Researcher: The target is a ProQ/FINO family protein: MTSNKQIRREQQREQIKAARQWLAERFPAVFDEGGIPLAIGAHQQAHDAAAADPEAPPHWAIQTAFRRWVNHPRYWEGLAAKRTRRNLDGSEAGEVTDEQAKRAVKQLKEHRRQQAAKRKQQGGQQQSSEKTHQATEKVGRTGRPVLTLKGKRRQRRQGDGTQ

The starting nanobody, numbered sequentially along its chain, is: QVKLEESGGGSVQTGGSLRLTCAASGRPLSYYNMGWFRQAPGKEREFVSGINSDGSSTGYADSVKGRFTISRDNAKNTVDLQMNSLKPEDTAIYYCAAADMLLYEWKEKSFAYWGQGTQVTVSS

Predicted complex (target, then binder):
């Protein structure tokens, strides 16, 4: 069970990574840069495209990759800035409301608190064997319409090429 | 489009329990944040409970906290509301509703798809 559980978790990580890549390849207008708010219903646009693609990743993997994308500080920065929402093809799809932007600001503040708490808890916790100290942790970047998901985001854990 | 159908309503005495089920067809419920709303006679429809698309976050109106529990089963395509310690003021038509996963607010206007409702009556 331990060995099978570890293998299954690794297989799931690879499927999620493949789904993330599929999203970026299929919808480069919005999944290349990390600060673009998505249209209401955008996940449906992704699943509709997957239904028409026999090589698409499984539904659960696409949904998981999509959910992780929209729950990332770089995405919240786009909401906080009230950038225009876009369909997955890049066309404009409405606006971020003041309430939604305020919620994103709160999410960013909470994320910063969690990062600070993790830094105070450093010492004896598991280290990643890769130890990737990509320049900027999980912190987002500023003013980057030209910036990518480089994350400022984040770095040390996803700036690697494995994801 | 997703179609929602509530079941499990009925009459019960104060202190009793009921379990409502919302069954979905047409689309997987994993696409949606789900909510239960209720409307008593002569009152506005109000939020009761909500659960986001993967079940990782739930919300409850203050009037039902500790008594009601929302859960979802995406494999069965259902959302349930377990209602315990029912009171006469819980008497209402209960509606299941679905909102896009990007809409996290538990507000009626965020929910685009609605069931027809199921009556819950709690007698003294």
């Amino acid at each position: 069970m331990t060995s099978n559980k570890q293998i299954r978790r690794e297989q799931q990580r690879e499927q999620i990574k493949a789904a993330r890549q599929w999203l970026a390849e299929r919808f480069p207008a919005v999944f290349d840069e990390g600060g673009i708010p998505l249209a209401i219903g955008a996940h449906q646009q992704a699943h509709d495209a997957a239904a028409a693609d026999p090589e698409a990743p499984p539904h659960w993997a696409i949904q998981t990759a999509f959910r992780r994308w929209v729950n990332h500080p770089r995405y919240w920065e786009g909401l906080a800035a009230k950038r225009t929402r876009r369909n997955l093809d890049g066309s404009e799809a409405g606006e971020v409301t003041d309430e939604q932007a305020k919620r994103a600001v709160k999410q960013l503040k909470e994320h910063r608190r969690q990062q600070a708490a993790k830094r105070k808890q450093q010492g004896g916790q598991q280290q990643s064997s890769e130890k990737t100290h990509q320049a900027t942790e999980k912190v987002g970047r500023t003013g980057r319409p030209v910036l990518t998901l480089k994350g400022k985001r984040r770095q040390r854990r996803q700036g690697d090429g494995t994801q | 489009q997703v179609k929602l159908e509530e079941s499990g309503g009925g009459s019960v005495q104060t202190g009793g329990s009921l379990r409502l089920t919302c069954a979905a067809s047409g689309r997987p419920l994993s696409y949606y944040n789900m909510g239960w709303f209720r409307q008593a006679p002569g009152k506005e429809r109000e939020f009761v409970s909500g659960i986001n698309s993967d079940g990782s976050s739930t919300g409850y109106a203050d009037s039902v906290k500790g008594r009601f529990t929302i859960s979802r089963d995406n494999a069965k395509n259902t959302v349930d509301l377990q209602m315990n310690s029912l009171k006469p003021e819980d008497t209402a038509i209960y509606y299941c509703a679905a909102a896009d996963m990007l809409l996290y607010e538990w507000k009626e206007k965020s929910f685009a798809y609605w069931g027809q409702g199921t009556q819950v009556t709690v007698s003294s």

Modeller: All structures and outcomes here are computed predictions, not measurements, and real binding may differ.

Researcher: Rank Y31->D against the starting nanobody: which binds more strongly?

Modeller: The starting design, by prediction, so it remains the incumbent. Its Y31, in CDR1, rests against target H43, H47 and H59 and hydrogen-bonds to H59. The aspartate variant cannot be placed reliably, perhaps because so short a side chain cannot span those histidines.

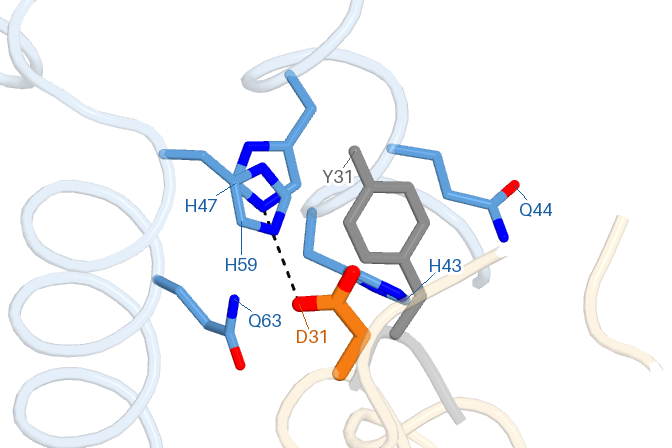
Y31->D near target H43, H47 and H59, with the old side chain gray, the new one orange and target residues blue. Here and below, any dashes link polar atoms that lie close in one sampled model; a bond that most other predictions lack is treated as absent in the text.

Researcher: Which direction does binding move with L103->P?

Modeller: Sharply downward in the prediction. The binder's L103, in CDR3, lies against target I40, and with proline no dependable pose emerges. Proline restricts the backbone and removes its amide hydrogen, so it may distort the loop as well as disturb a hydrophobic contact.

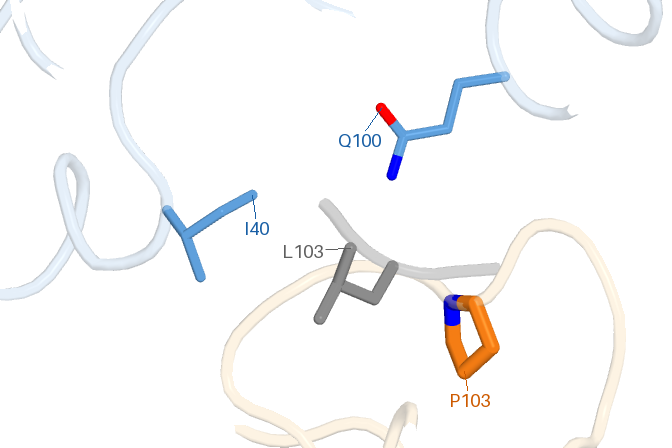
L103->P laid onto the earlier pose, near target I40 and Q100.

Researcher: Is the effect of S53->D with Y104->K positive, negative or null?

Modeller: Positive for predicted affinity, making this the incumbent. In CDR2, S53 only grazes target R67, whereas D53 lies against it and forms a salt bridge. In CDR3, K104 keeps the tyrosine's contact with target R103 and adds a hydrogen bond to target N71. The pose also shifts, and this round cannot divide the credit between the mutations.

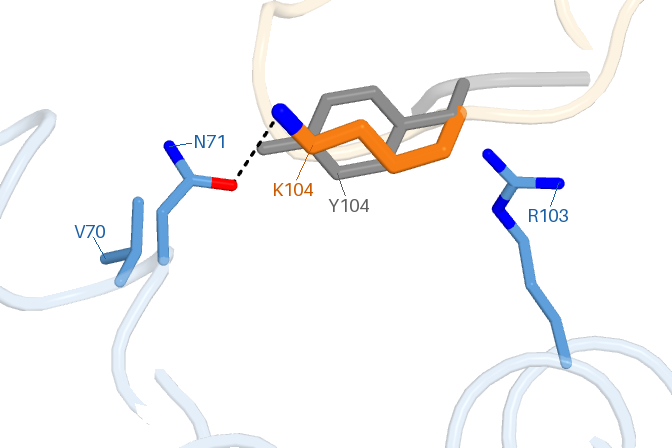
Y104->K beside target V70, N71 and R103.

Researcher: Predict how Y31->D shifts affinity on this new background.

Modeller: Downward; affinity likely drops steeply. The binder's Y31 now touches target H43 and H47, and aspartate again leaves the placement uncertain. The two adopted mutations do not compensate for it.

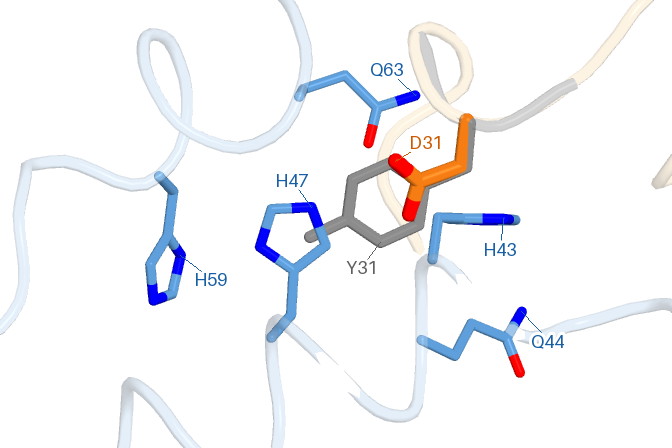
Y31->D laid onto the earlier pose, near target H43, Q44 and H47.

Researcher: True or false: Y31->Q would outperform the incumbent.

Modeller: False, it is predicted to fall far short. Glutamine is longer than aspartate and neutral, yet it too gives no trustworthy pose when it replaces the ring against target H43 and H47. Negative charge alone therefore seems not to explain these losses.

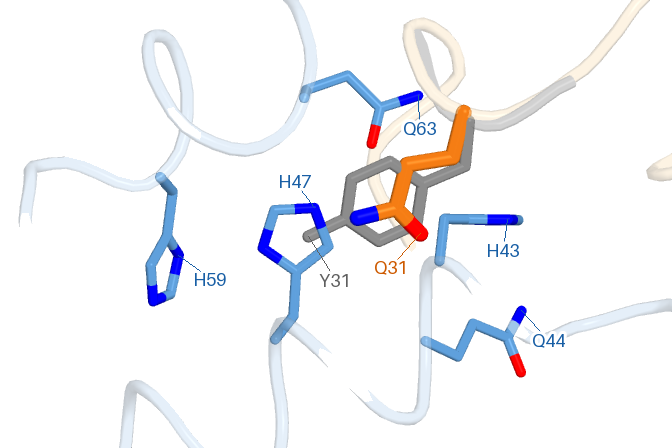
Y31->Q laid onto the earlier pose, near target H43, Q44 and H47.

Researcher: D100->F: keep or toss?

Modeller: Toss; modelled binding worsens greatly. The binder's D100, in CDR3, sits against target I40 and hydrogen-bonds to the backbone of target G41. Phenylalanine cannot make that bond and may crowd the loop. The variant has no reliable placement.

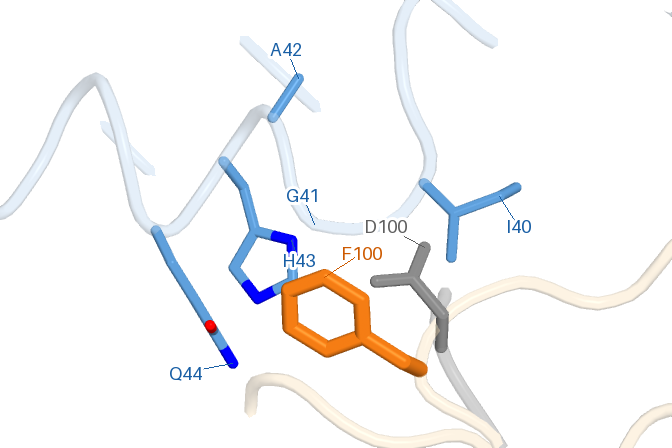
D100->F laid onto the earlier pose, near target I40, G41 and H43.

Researcher: Rank D100->S against the incumbent.

Modeller: The incumbent is predicted to bind far more strongly. Serine is small and polar but also yields no convincing pose, so bulk is unlikely to be the whole problem. Its hydroxyl may not reach the backbone of target G41.

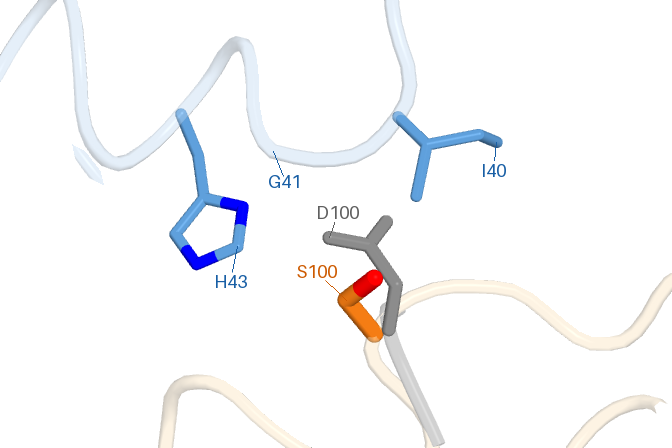
D100->S laid onto the earlier pose, near target I40, G41 and H43.

Researcher: Which way does binding move with S30->F?

Modeller: Upward in the prediction, so F30 joins the incumbent. This CDR1 position keeps its backbone hydrogen bond to target Q63, while the ring settles against target H59, W60 and Q63. The gain plausibly comes from covering a partly aromatic surface beyond serine's reach.

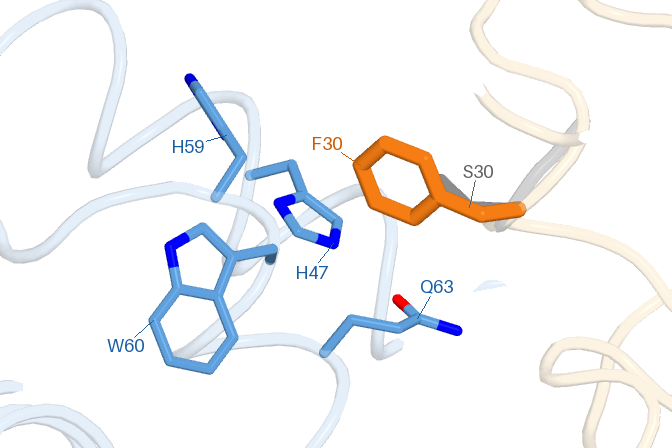
S30->F near target H59, W60 and Q63, with the old binder laid onto the new pose.

Researcher: Is the effect of D53->N positive, negative or null?

Modeller: Strongly negative for computed affinity. The binder's D53 hydrogen-bonds to target Q63 and pairs with target R67, whereas asparagine merely brushes R67. The pose shifts, and binder F30 loses its contacts with target H59, W60 and Q63. New contacts from binder Y31 to target Q63 and binder D100 to target H43 do not make up for that. Since asparagine is nearly aspartate's size, the charge probably helps position the nanobody.

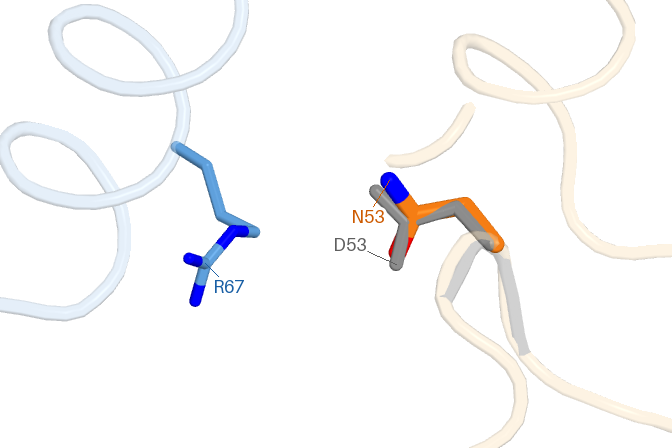
D53->N beside target R67, with the old binder laid onto the new pose.

Researcher: Predict the direction for D53->N together with L103->F.

Modeller: Downward; affinity likely falls a long way. The variant gives up the charge facing target R67, enlarges the side chain facing target I40, and cannot be positioned with confidence. D53->N is already damaging alone, so the phenylalanine's own effect remains unknown.

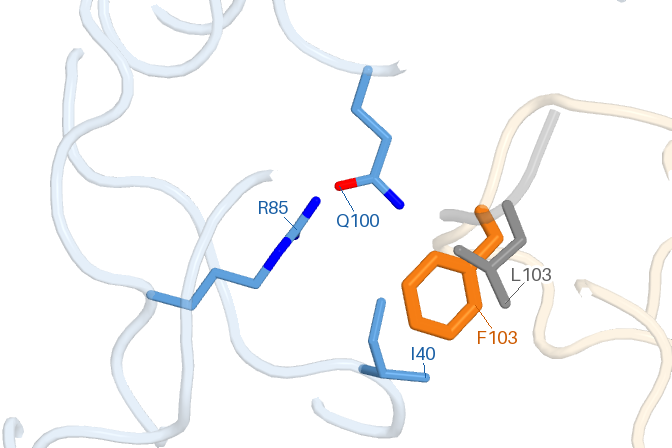
L103->F laid onto the earlier pose, near target I40, R85 and Q100.

Researcher: True or false: the binder mutation G59->V would outperform the incumbent.

Modeller: False, the two are expected to roughly tie, and glycine stays. Neither residue at this CDR2 position makes a lasting contact with the target, which may be why the change matters little.

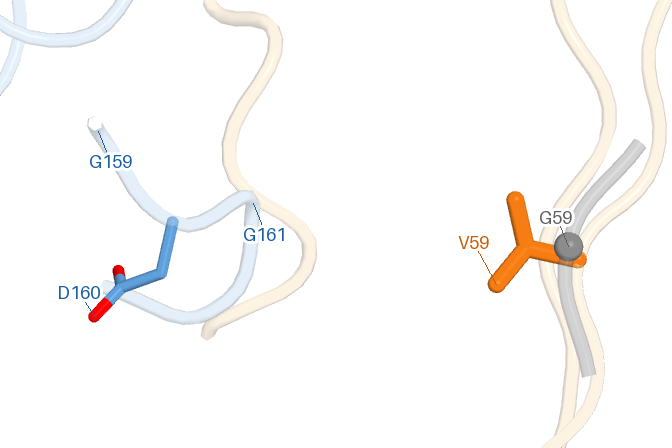
G59->V with target G159, D160 and G161.

Researcher: Y31->N: keep or toss?

Modeller: Toss; predicted binding is much weaker. Asparagine retains the backbone hydrogen bond to target H43 and still rests against it, but swaps the ring's packing on target H47 for a hydrogen bond. That bond apparently cannot repay the lost surface contact.

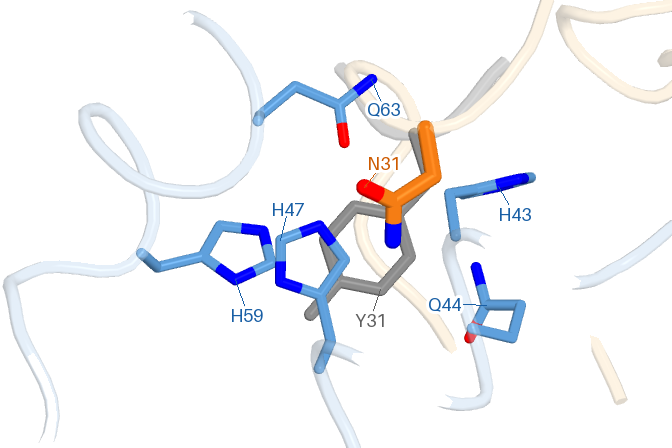
Y31->N beside target H43, Q44 and H47.

Researcher: Which binds more strongly, D100->N or the incumbent?

Modeller: The incumbent, by a wide predicted margin. Asparagine could in principle still hydrogen-bond to target G41, yet no credible pose results. Taken with phenylalanine and serine, this suggests the site needs the carboxylate, a stronger hydrogen-bond acceptor than a neutral amide.

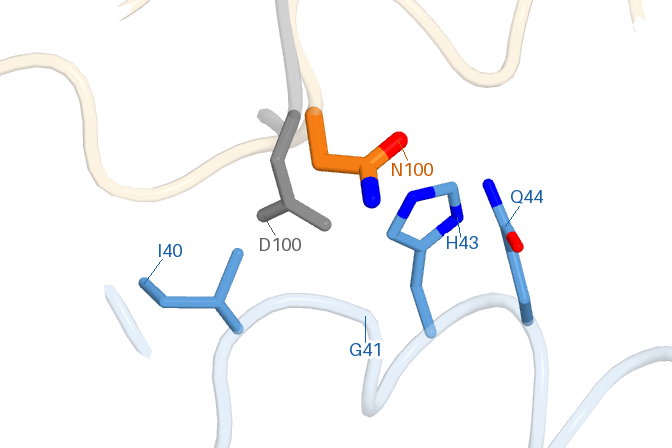
D100->N laid onto the earlier pose, near target I40, G41 and H43.

Researcher: Which direction does binding move with Y31->E?

Modeller: Upward, as modelled, and E31 is carried forward. Glutamate keeps the backbone hydrogen bond to target H43 and the packing against H43 and H47, while also touching and hydrogen-bonding to target Q44. Binder F30 meanwhile trades target W60 for H47.

Reach and charge may be needed together, since aspartate is shorter, glutamine is neutral and asparagine is both. However, the aspartate and glutamine variants lack F30, so the comparison is imperfect.

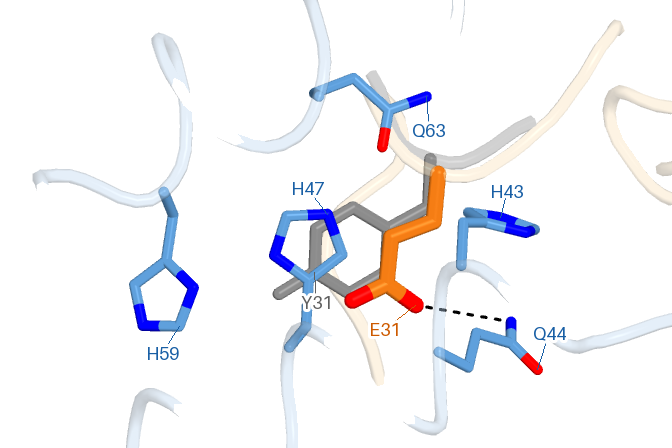
Y31->E beside target H43, Q44 and H47.

Researcher: Is the effect of R27->N positive, negative or null?

Modeller: Negative, with a large predicted loss. In the incumbent, R27 of CDR1 lies along target Q44 and forms a salt bridge with target D48. Asparagine has neither the length nor the positive charge for that, which may explain why the variant finds no well-defined pose.

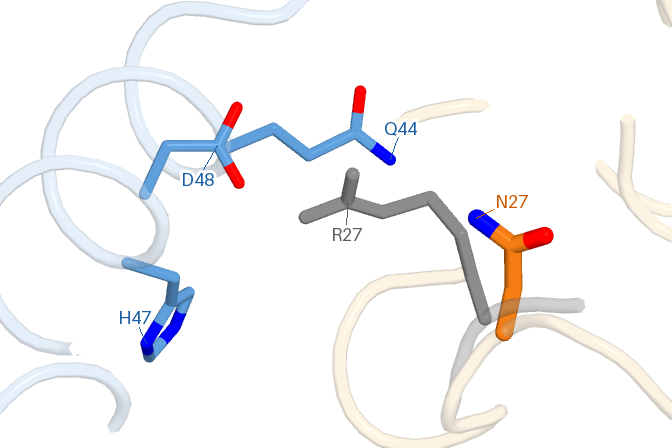
R27->N laid onto the earlier pose, near target Q44, H47 and D48.

Researcher: Predict how D53->F with W106->F shifts affinity.

Modeller: Downward; a large drop is expected. Binder F53 touches target Q63 and R67 but forfeits aspartate's hydrogen bond and salt bridge. In CDR3, W106 only skims target G161, and F106 has no persistent contact. The pose shifts, costing binder E31 its contacts with target H43 and its hydrogen bond to target Q44. Losing the charge at 53 is the likelier cause, given D53->N, although this round does not separate the mutations.

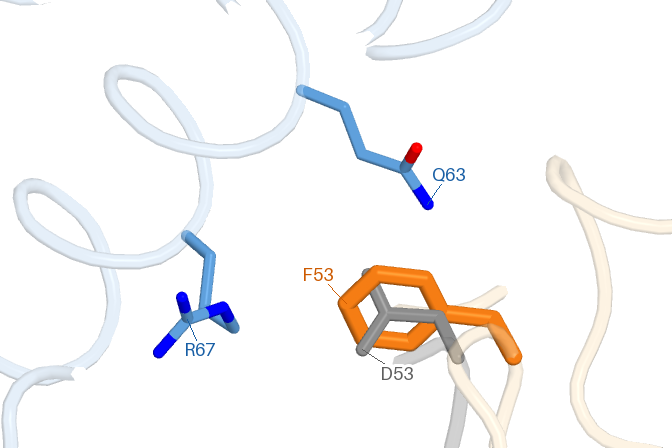
D53->F beside target Q63 and R67.

Researcher: Which design is best overall?

Modeller: The one carrying S30->F, Y31->E, S53->D and Y104->K. It is predicted to bind far better than the start, with a confidently modelled interface: QVKLEESGGGSVQTGGSLRLTCAASGRPLFEYNMGWFRQAPGKEREFVSGINDDGSSTGYADSVKGRFTISRDNAKNTVDLQMNSLKPEDTAIYYCAAADMLLKEWKEKSFAYWGQGTQVTVSS

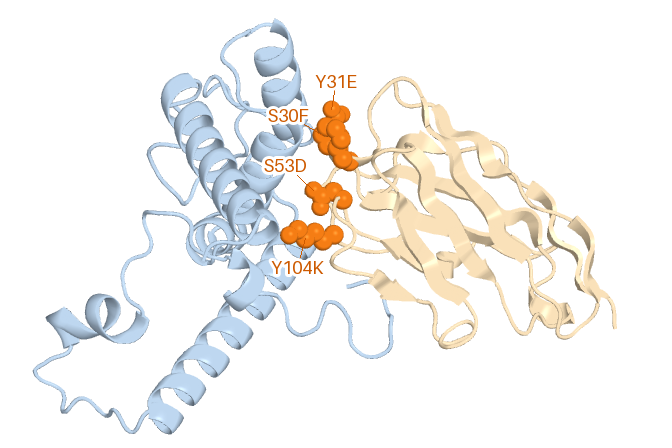
The whole final complex, with the target pale blue, the binder pale orange and side chains that differ from the start as orange spheres.

Researcher: What does this target want from a binder?

Modeller: The predictions favor well-placed charges around a hydrophobic patch. In CDR1, they favor arginine at 27 for target D48, an aromatic ring at 30 against target H47 and Q63, and glutamate at 31 reaching target H43, Q44 and H47. In CDR2, they favor aspartate at 53, which joins binder D54 in pairing with target R67.

In CDR3, they favor aspartate at 100 for the backbone of target G41. Beside it, the binder's hydrophobic M101, L102 and L103 together cover target L38, I40, F66 and V70. Binder K104 hydrogen-bonds to target N71, binder E105 pairs with target R103 despite lying near the like-charged target E99, and binder K107 and K109 pair with that E99. The individual worth of those contacts is untested, as is that of binder D54, M101 and L102.

The predictions argue against removing the charges at binder positions 27, 53 and 100, even with an amide, against proline at 103, and against aspartate, asparagine or glutamine at 31 in the backgrounds tried.